# A minibinder against a Paenibacillus HTH-type transcriptional regulator

The binder covered a largely helical surface of an HTH-type transcriptional regulator from Paenibacillus, where tryptophan, leucine and methionine side chains lay among charged residues. The starting design had 67 residues, with two helices joined by a proline-rich loop.

Target sequence: MINTMEQTTRLTQSTQKFIDKLGLYYESYAIPRIGGKILGLLLIVTEPISAEMITKTLKVSRSSVSTNIRLLLSNGLVDIFQKAQDRTDYFVLSDDTWENALRMRMEGFNELKRIAEQGIQAVDETNLTPNARLKEMIKWTGMMQELHQDAVIKWRSAQLNKEK

Starting binder: SERERRAEELLAKVLDFFFFFFFSPPPDPRAYLNGDGSPSPETRREFDRELDRAIDAWSEFKREFLN

Co-folded model of the target and the binder:
Amino acid sequence: MINTMEQTTRLTQSTQKFIDKLGLYYESYAIPRIGGKILGLLLIVTEPISAEMITKTLKVSRSSVSTNIRLLLSNGLVDIFQKAQDRTDYFVLSDDTWENALRMRMEGFNELKRIAEQGIQAVDETNLTPNARLKEMIKWTGMMQELHQDAVIKWRSAQLNKEK
Amino acid sequence: SERERRAEELLAKVLDFFFFFFFSPPPDPRAYLNGDGSPSPETRREFDRELDRAIDAWSEFKREFLN
């Protein structure tokens, strides 16, 4: 147990980089609750809808809608739909929304595994406690990546079989 | 209406799987792994259960609401 907290918690440059990358990872792969509500709304409505209509329907701020729509677009969960003679952007679910959601999670665990491997390189190899923790994290992220790979296959197979 | 309530119920099951792990804090790795690094039986059962719930809910939603 560390008992000189200020002196013990002073970070090396490599350790600080690892911590920063881990923080960025969680920010990059989170879908906020409002994003989930937008997905739910797009599943229920039968027509493409605008950001203004989403704002009114969900009673959330326009900035929250804009931020979440951008995240959904970049992750392939939502697409822009353009109506003829209309300059307004409308939004629909992507054809492969759920498969893309699984791929996004799989890639996130792959990235987290890579960050944990960098953490091993950043810590002194004689420091057995951080090494053991990071090795367990590497095993867990590897397991989660493999489970999600299997899930992509199972999801796709289930879609093909149900179409029969 | 009841039709809308049914649709929301099915979608909630799908969303629970896809976003449950996204917003959870990192789990204790020892709770998820056997000593050899393979997934614990409880971890695999939980993952498979949630995946199956999402598959079934989405299939039923498509059948009832999207054709």

All structures were modelled, so every effect on binding is a prediction rather than a measurement. Each step made substitutions in the reference, meaning the best design up to that point.

## The helices and their connecting loop

Step 1. Relative to the starting design, F17I and L33F weakened the predicted association. In helix 1, F17 had touched target L102 and made a backbone hydrogen bond to target R105; isoleucine kept neither. Loop residue 33 exchanged target K139 for W140 while keeping M143, and the binder shifted. Neither substitution was retained.

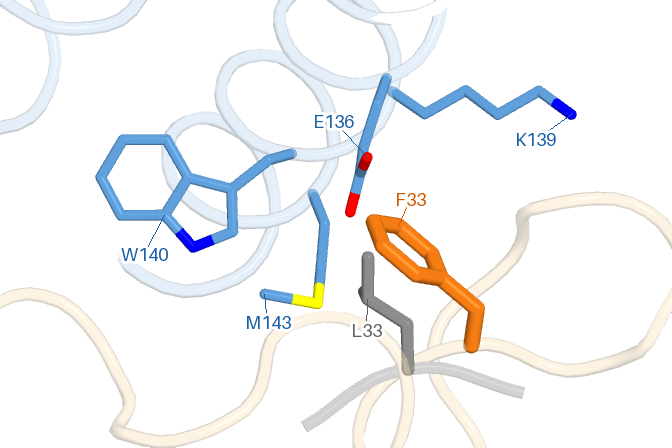
L33F near target E136, K139, W140 and M143, with the old side chain gray, the new one orange and target residues blue. These views use one predicted model apiece and draw its polar contacts as dashes; the text counts only contacts that most of the models share.

Step 2. For E8Y with L66A, predicted binding held, leaving the reference unchanged. Tyrosine reached target I44 from helix 1, where glutamate had no steady partner. Near the binder's C terminus, alanine gave up a glancing contact with target L43.

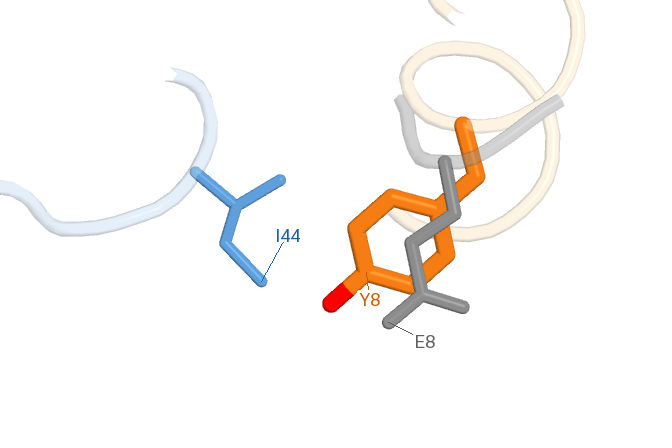
E8Y beside target I44.

Step 3. With F23L and F47Q installed, the binder was predicted to be equivalent, and the reference stood. Loop residue 23 lost target A30. In helix 2, F47 had lain against target L147, H148 and A151; glutamine kept only L147, hydrogen bonding to its backbone. The pose shifted, and a new salt bridge from binder D48 to target K154 may have compensated.

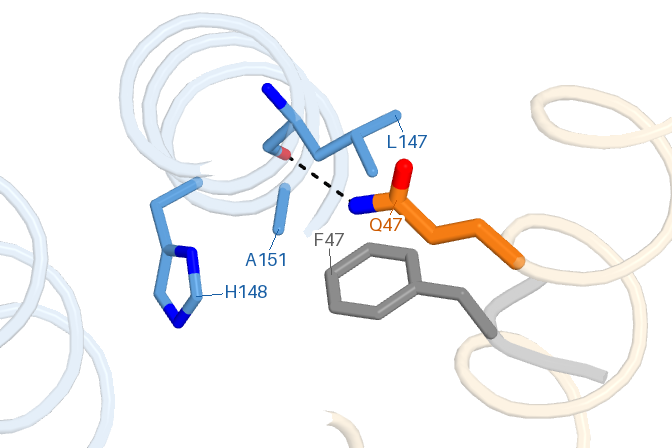
F47Q with target L147, H148 and A151.

Step 4. The F18E and S59A variant showed unchanged predicted binding and was set aside. In helix 1, glutamate lost the ring's contacts with target A101 and W155 but kept W98, L102 and the hydrogen bond to R105. That bond used the binder's backbone, so it needed no aromatic side chain. Binder position 59 had no steady contact in either form.

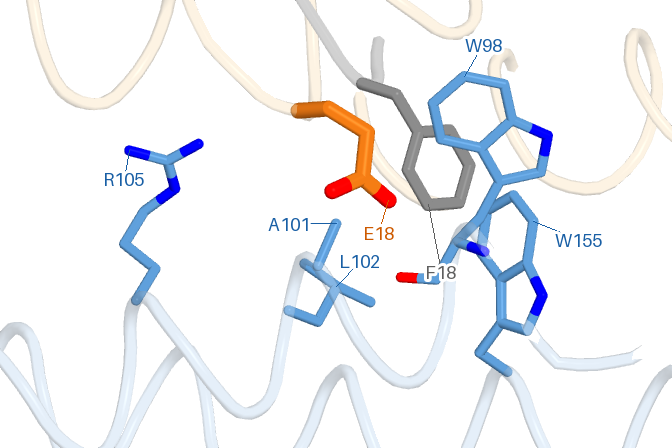
F18E among target W98, A101, L102, R105 and W155.

Step 5. Against the reference, F21Y and F47L weakened the modelled association and were dropped. Loop residue Y21 gained target M144 and a backbone hydrogen bond to target R105. Leucine at 47 kept target L147 but lost H148 and A151. Glutamine had lost these too without a net penalty, so that loss alone did not explain the result.

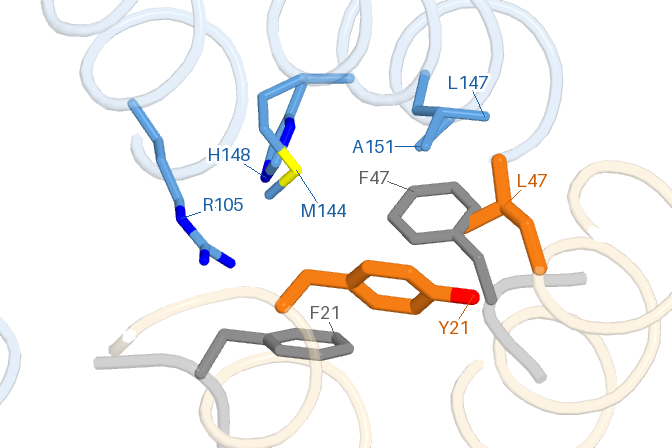
F47L and F21Y with target R105, M144, L147, H148 and A151.

Step 6. For F18N with A54E, predicted binding worsened sharply, and the pair was discarded. The binder could not be placed reliably. In helix 2, A54 had grazed target W155, which binder F18 also touched. Two polar groups beside that tryptophan may have been too costly to bury.

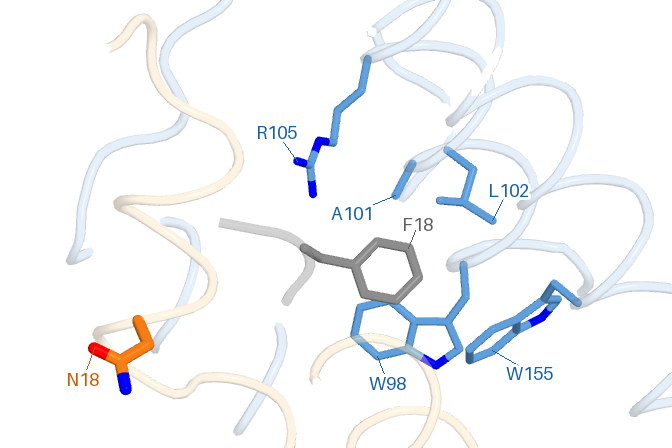
F18N laid onto the earlier design's pose, with target W98, A101, L102, R105 and W155.

Step 7. Carrying F18Q and P27L, the binder was computed to be equivalent, so the reference stayed. Of the phenylalanine's partners, glutamine kept only target W98, and loop residue 27 lost target W140. Binder A54 settled against target W155, but the contacts did not clearly explain this tolerance.

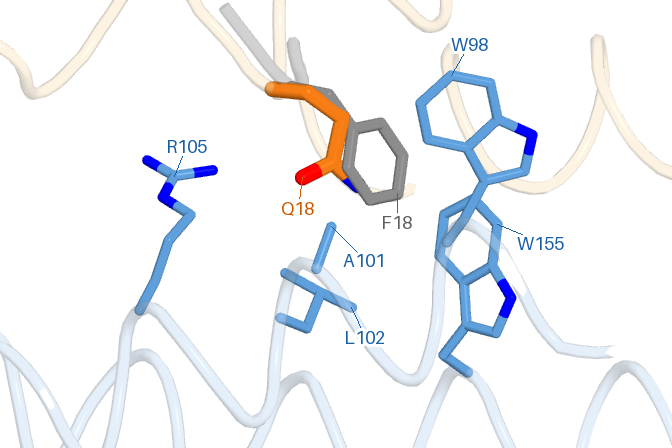
F18Q with target W98, A101, L102, R105 and W155.

## Helix 2 and the binder's C terminus

Step 8. The A54V and I55K variant showed poorer predicted binding and was not kept. Valine, like alanine, only grazed target W155. Lysine at 55 kept target W155 and A158 but lost K154, perhaps through repulsion between like charges. Binder K62 also lost its hydrogen bond to target Q159.

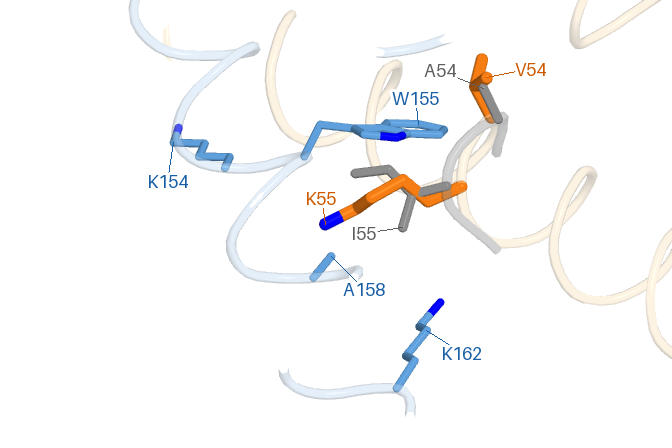
I55K and A54V near target K154, W155, A158 and K162.

Step 9. Relative to the reference, V14W and L51K greatly weakened the predicted association and were rejected. V14 had rested on target W98, and L51 on target A151 and K154; the variant had no reliable placement. Crowding by tryptophan and a lysine facing another lysine were both plausible causes.

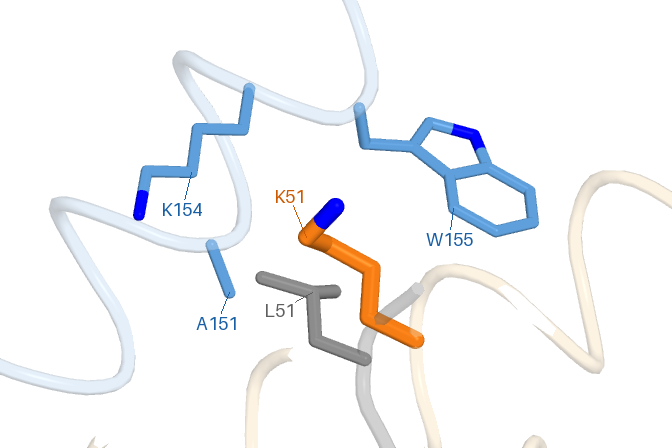
L51K with target A151, K154 and W155.

Step 10. For F23E with L66R, predicted binding improved, and this design became the reference. Where leucine had only brushed target L43, arginine hydrogen bonded to the backbone of target L42, L43 and V45. Its long side chain carries several donors suited to exposed carbonyls, a plausible source of the gain, although it was never tested alone. Loop residue 23 gave up target A30, while binder F18 gained target Y25 and binder L51 gained target W155.

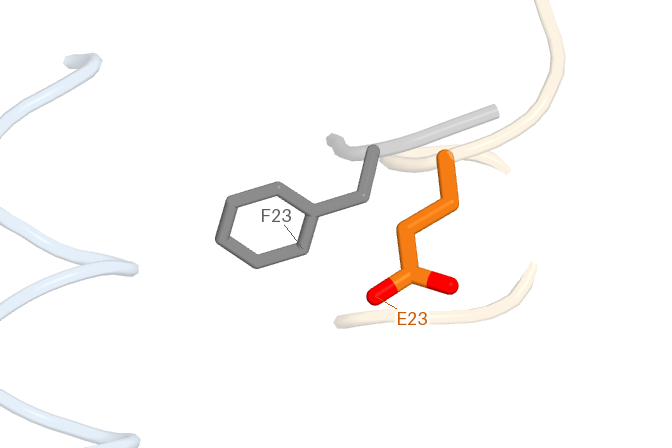
F23E, with the old binder laid onto the new pose and no target residue close enough to draw.

## Helix 1 and the central loop

Step 11. With L33K and S38V in the loop, the binder was predicted to be equivalent, and neither was adopted. Lysine lost the leucine's contacts with target K139 and M143, and valine lost a faint one with target E146. Binder Y32 picked up target K139, possibly compensating. Binder R66 also lost its bonds to target L42 and L43, without evident cost.

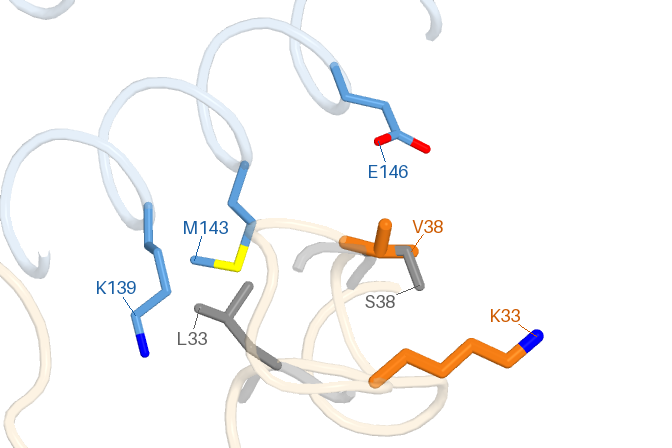
L33K and S38V near target K139, M143 and E146.

Step 12. The E8L and F18M variant showed unchanged computed binding, so the reference remained. Leucine at 8 replaced a hydrogen bond to target S14 with packing against target S14 and F18, and binder E4 reached target T12. Methionine at binder position 18 kept target Y25, W98, L102 and the backbone bond to R105, but no longer lay against A101 or R105.

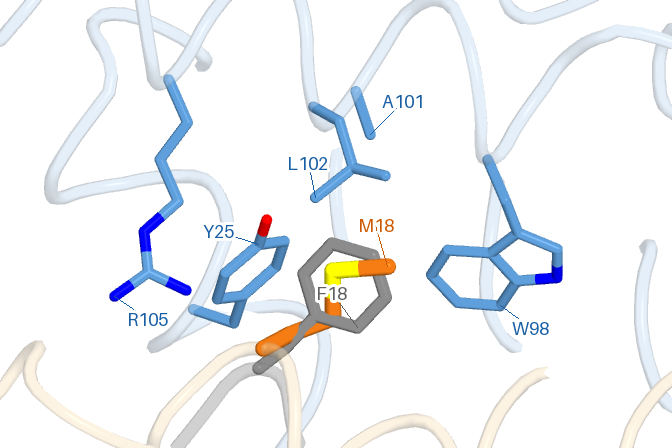
F18M among target Y25, W98, A101, L102 and R105.

Step 13. Compared with the reference, E8L and L33M strengthened the predicted association, and both were carried forward. L8 again met target S14 and F18, whose aromatic ring suits a nonpolar neighbour, and binder E4 now hydrogen bonded to target T12 and T15. M33 kept the leucine's partners, target K139 and M143. Since E8L had brought no gain alongside F18M, either L33M contributed here or F18M had masked a benefit there.

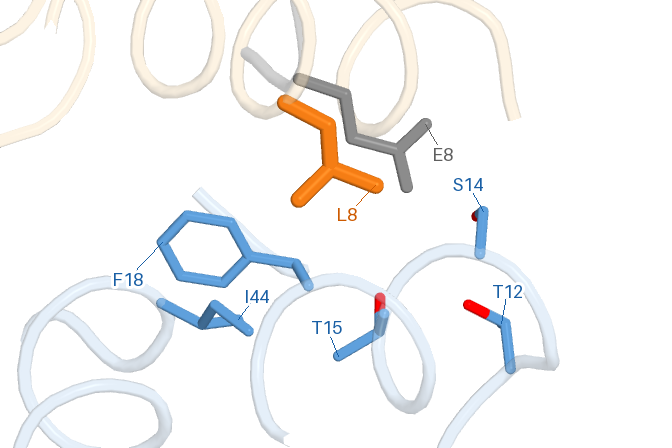
E8L with target T12, S14, T15, F18 and I44.

Step 14. For F18M with S24G, modelled binding held, and the reference was kept. Methionine exchanged target A101 for W155 and preserved the other contacts, suggesting that a flexible nonpolar chain could stand in for the ring. Loop residue 24 skimmed target W140 in both forms.

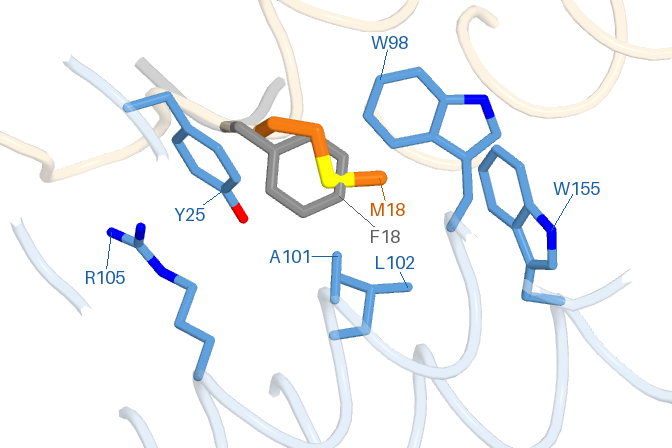
F18M with target Y25, W98, A101, L102, R105 and W155.

Step 15. With F21I and F65Y installed, the binder was predicted to be inferior and was dropped. Residue 21 kept its backbone hydrogen bond to target R105. At the end of helix 2, tyrosine lost the contact F65 had made with target M1. Binder E4, L8 and L15 lost target T15, F18 and L22 respectively, so a looser helix 1 may have contributed.

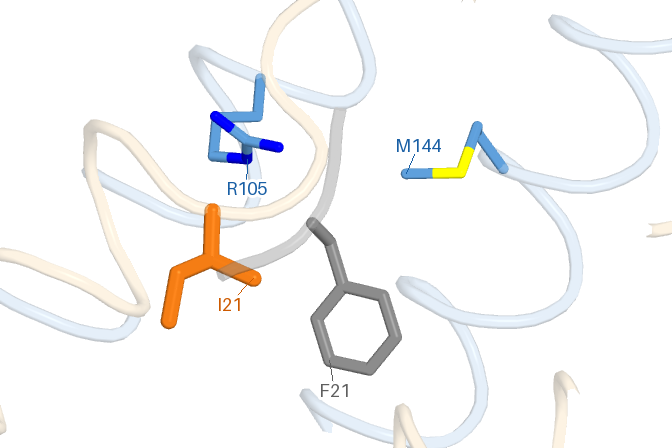
F21I near target R105 and M144.

Step 16. The E23F and P39L variant showed poorer predicted binding and was not retained. E23 had lain loosely near several target residues, including the oppositely charged R105; the restored phenylalanine found no steady partner. Leucine at loop position 39 kept target L147 but lost M143, as binder T43 also did. Proline's rigidity may have helped seat this stretch.

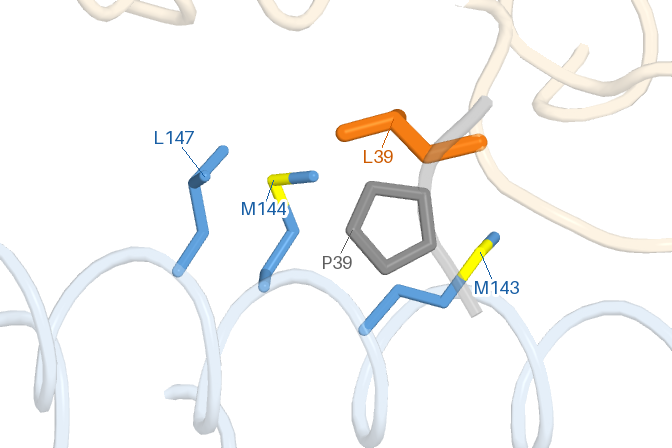
P39L beside target M143, M144 and L147.

## The helices against the target's terminal regions

Step 17. Relative to the reference, E4H and L15K weakened the computed association and were discarded. Histidine touched target I44 instead of hydrogen bonding to target T12 and T15. L15 had nestled among target F18, L22 and W98, a nonpolar patch ill suited to a charge, and lysine held none of them. Binder L8 and L11 also came away from target F18.

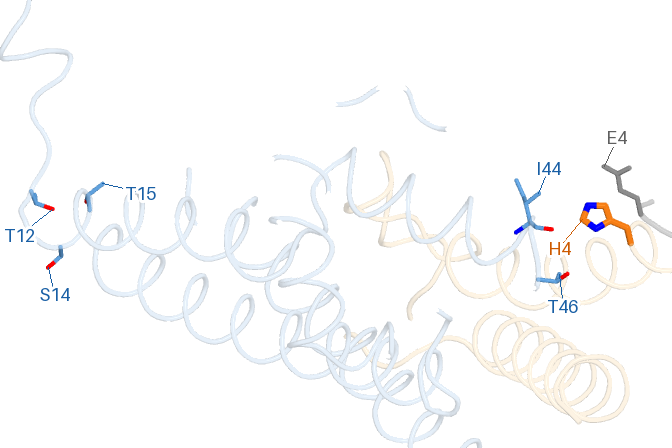
E4H with target T12, S14, T15, I44 and T46.

Step 18. For F19W with G37L, predicted binding worsened, and the reference stood. The larger ring in helix 1 kept target Y25 and exchanged K21 for L24. Leucine reached target K139, which the loop glycine had only grazed, but binder T43 lost target M143 and binder E4 lost its bond to target T15. Added bulk at either site may have displaced these contacts.

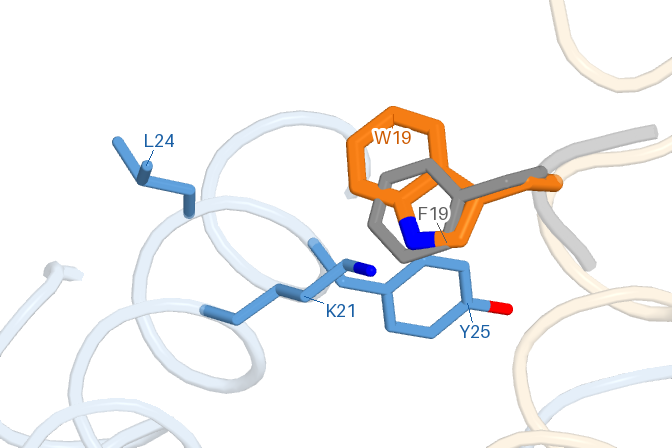
F19W near target K21, L24 and Y25.

Step 19. With L51Y and F65W in helix 2, the binder was predicted to be inferior and was set aside. Tyrosine kept target A151 and K154 but swapped packing against W155 for a hydrogen bond to its backbone. Tryptophan left target M1 to touch I44 and bond to its backbone. Binder E4 meanwhile lost target T12 and T15, which may have outweighed the new bonds.

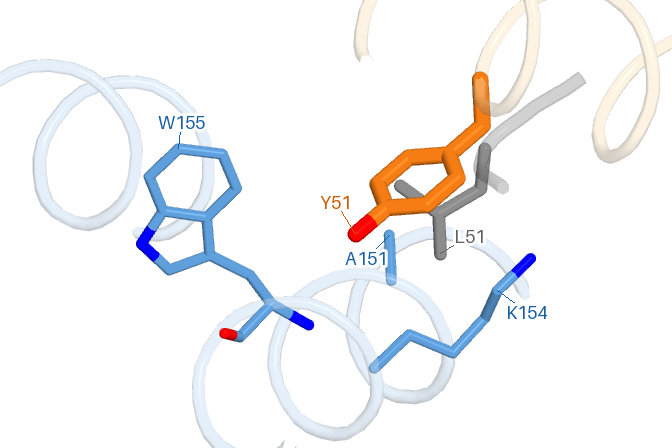
L51Y with target A151, K154 and W155.

## The whole interface

The best design came from step 13 and carried E8L, F23E, L33M and L66R. It was predicted to bind far better than the start, with a confidently modelled interface.

Final binder: SERERRALELLAKVLDFFFFFFESPPPDPRAYMNGDGSPSPETRREFDRELDRAIDAWSEFKREFRN

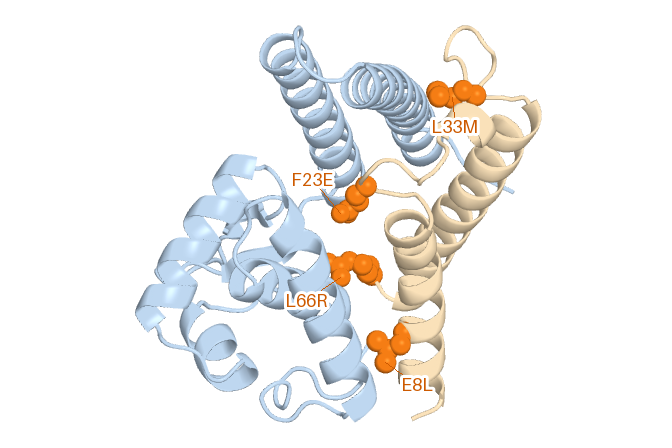
The final complex, with the target pale blue, the binder pale orange and side chains that differ from the start as orange spheres.

The predictions favored nonpolar helix faces with polar contacts at their edges, though paired substitutions left individual roles as inferences. On helix 1, L8, L11, V14, L15 and F17 covered target F18, L22, L43, W98 and L102. On helix 2, F47, L51, I55 and W58 followed the target helix from L147 to A158. In the loop, M33 and P39 met target M143, and glutamate was preferred to phenylalanine at 23. At the edges, the favored design placed an acceptor, E4, by target T12 and T15, and a long donor, R66, by the backbone of target L42, L43 and V45.

Binder position 18 was permissive despite its broad contacts, accepting methionine, glutamine and glutamate, although asparagine paired with A54E fared very poorly. The predictions argued against lysine at binder positions 15, 51 and 55, glutamate at 54, and extra bulk at 14, 19, 37, 51 and 65. They favored snug hydrophobic side chains in the core, with charges kept to its rim.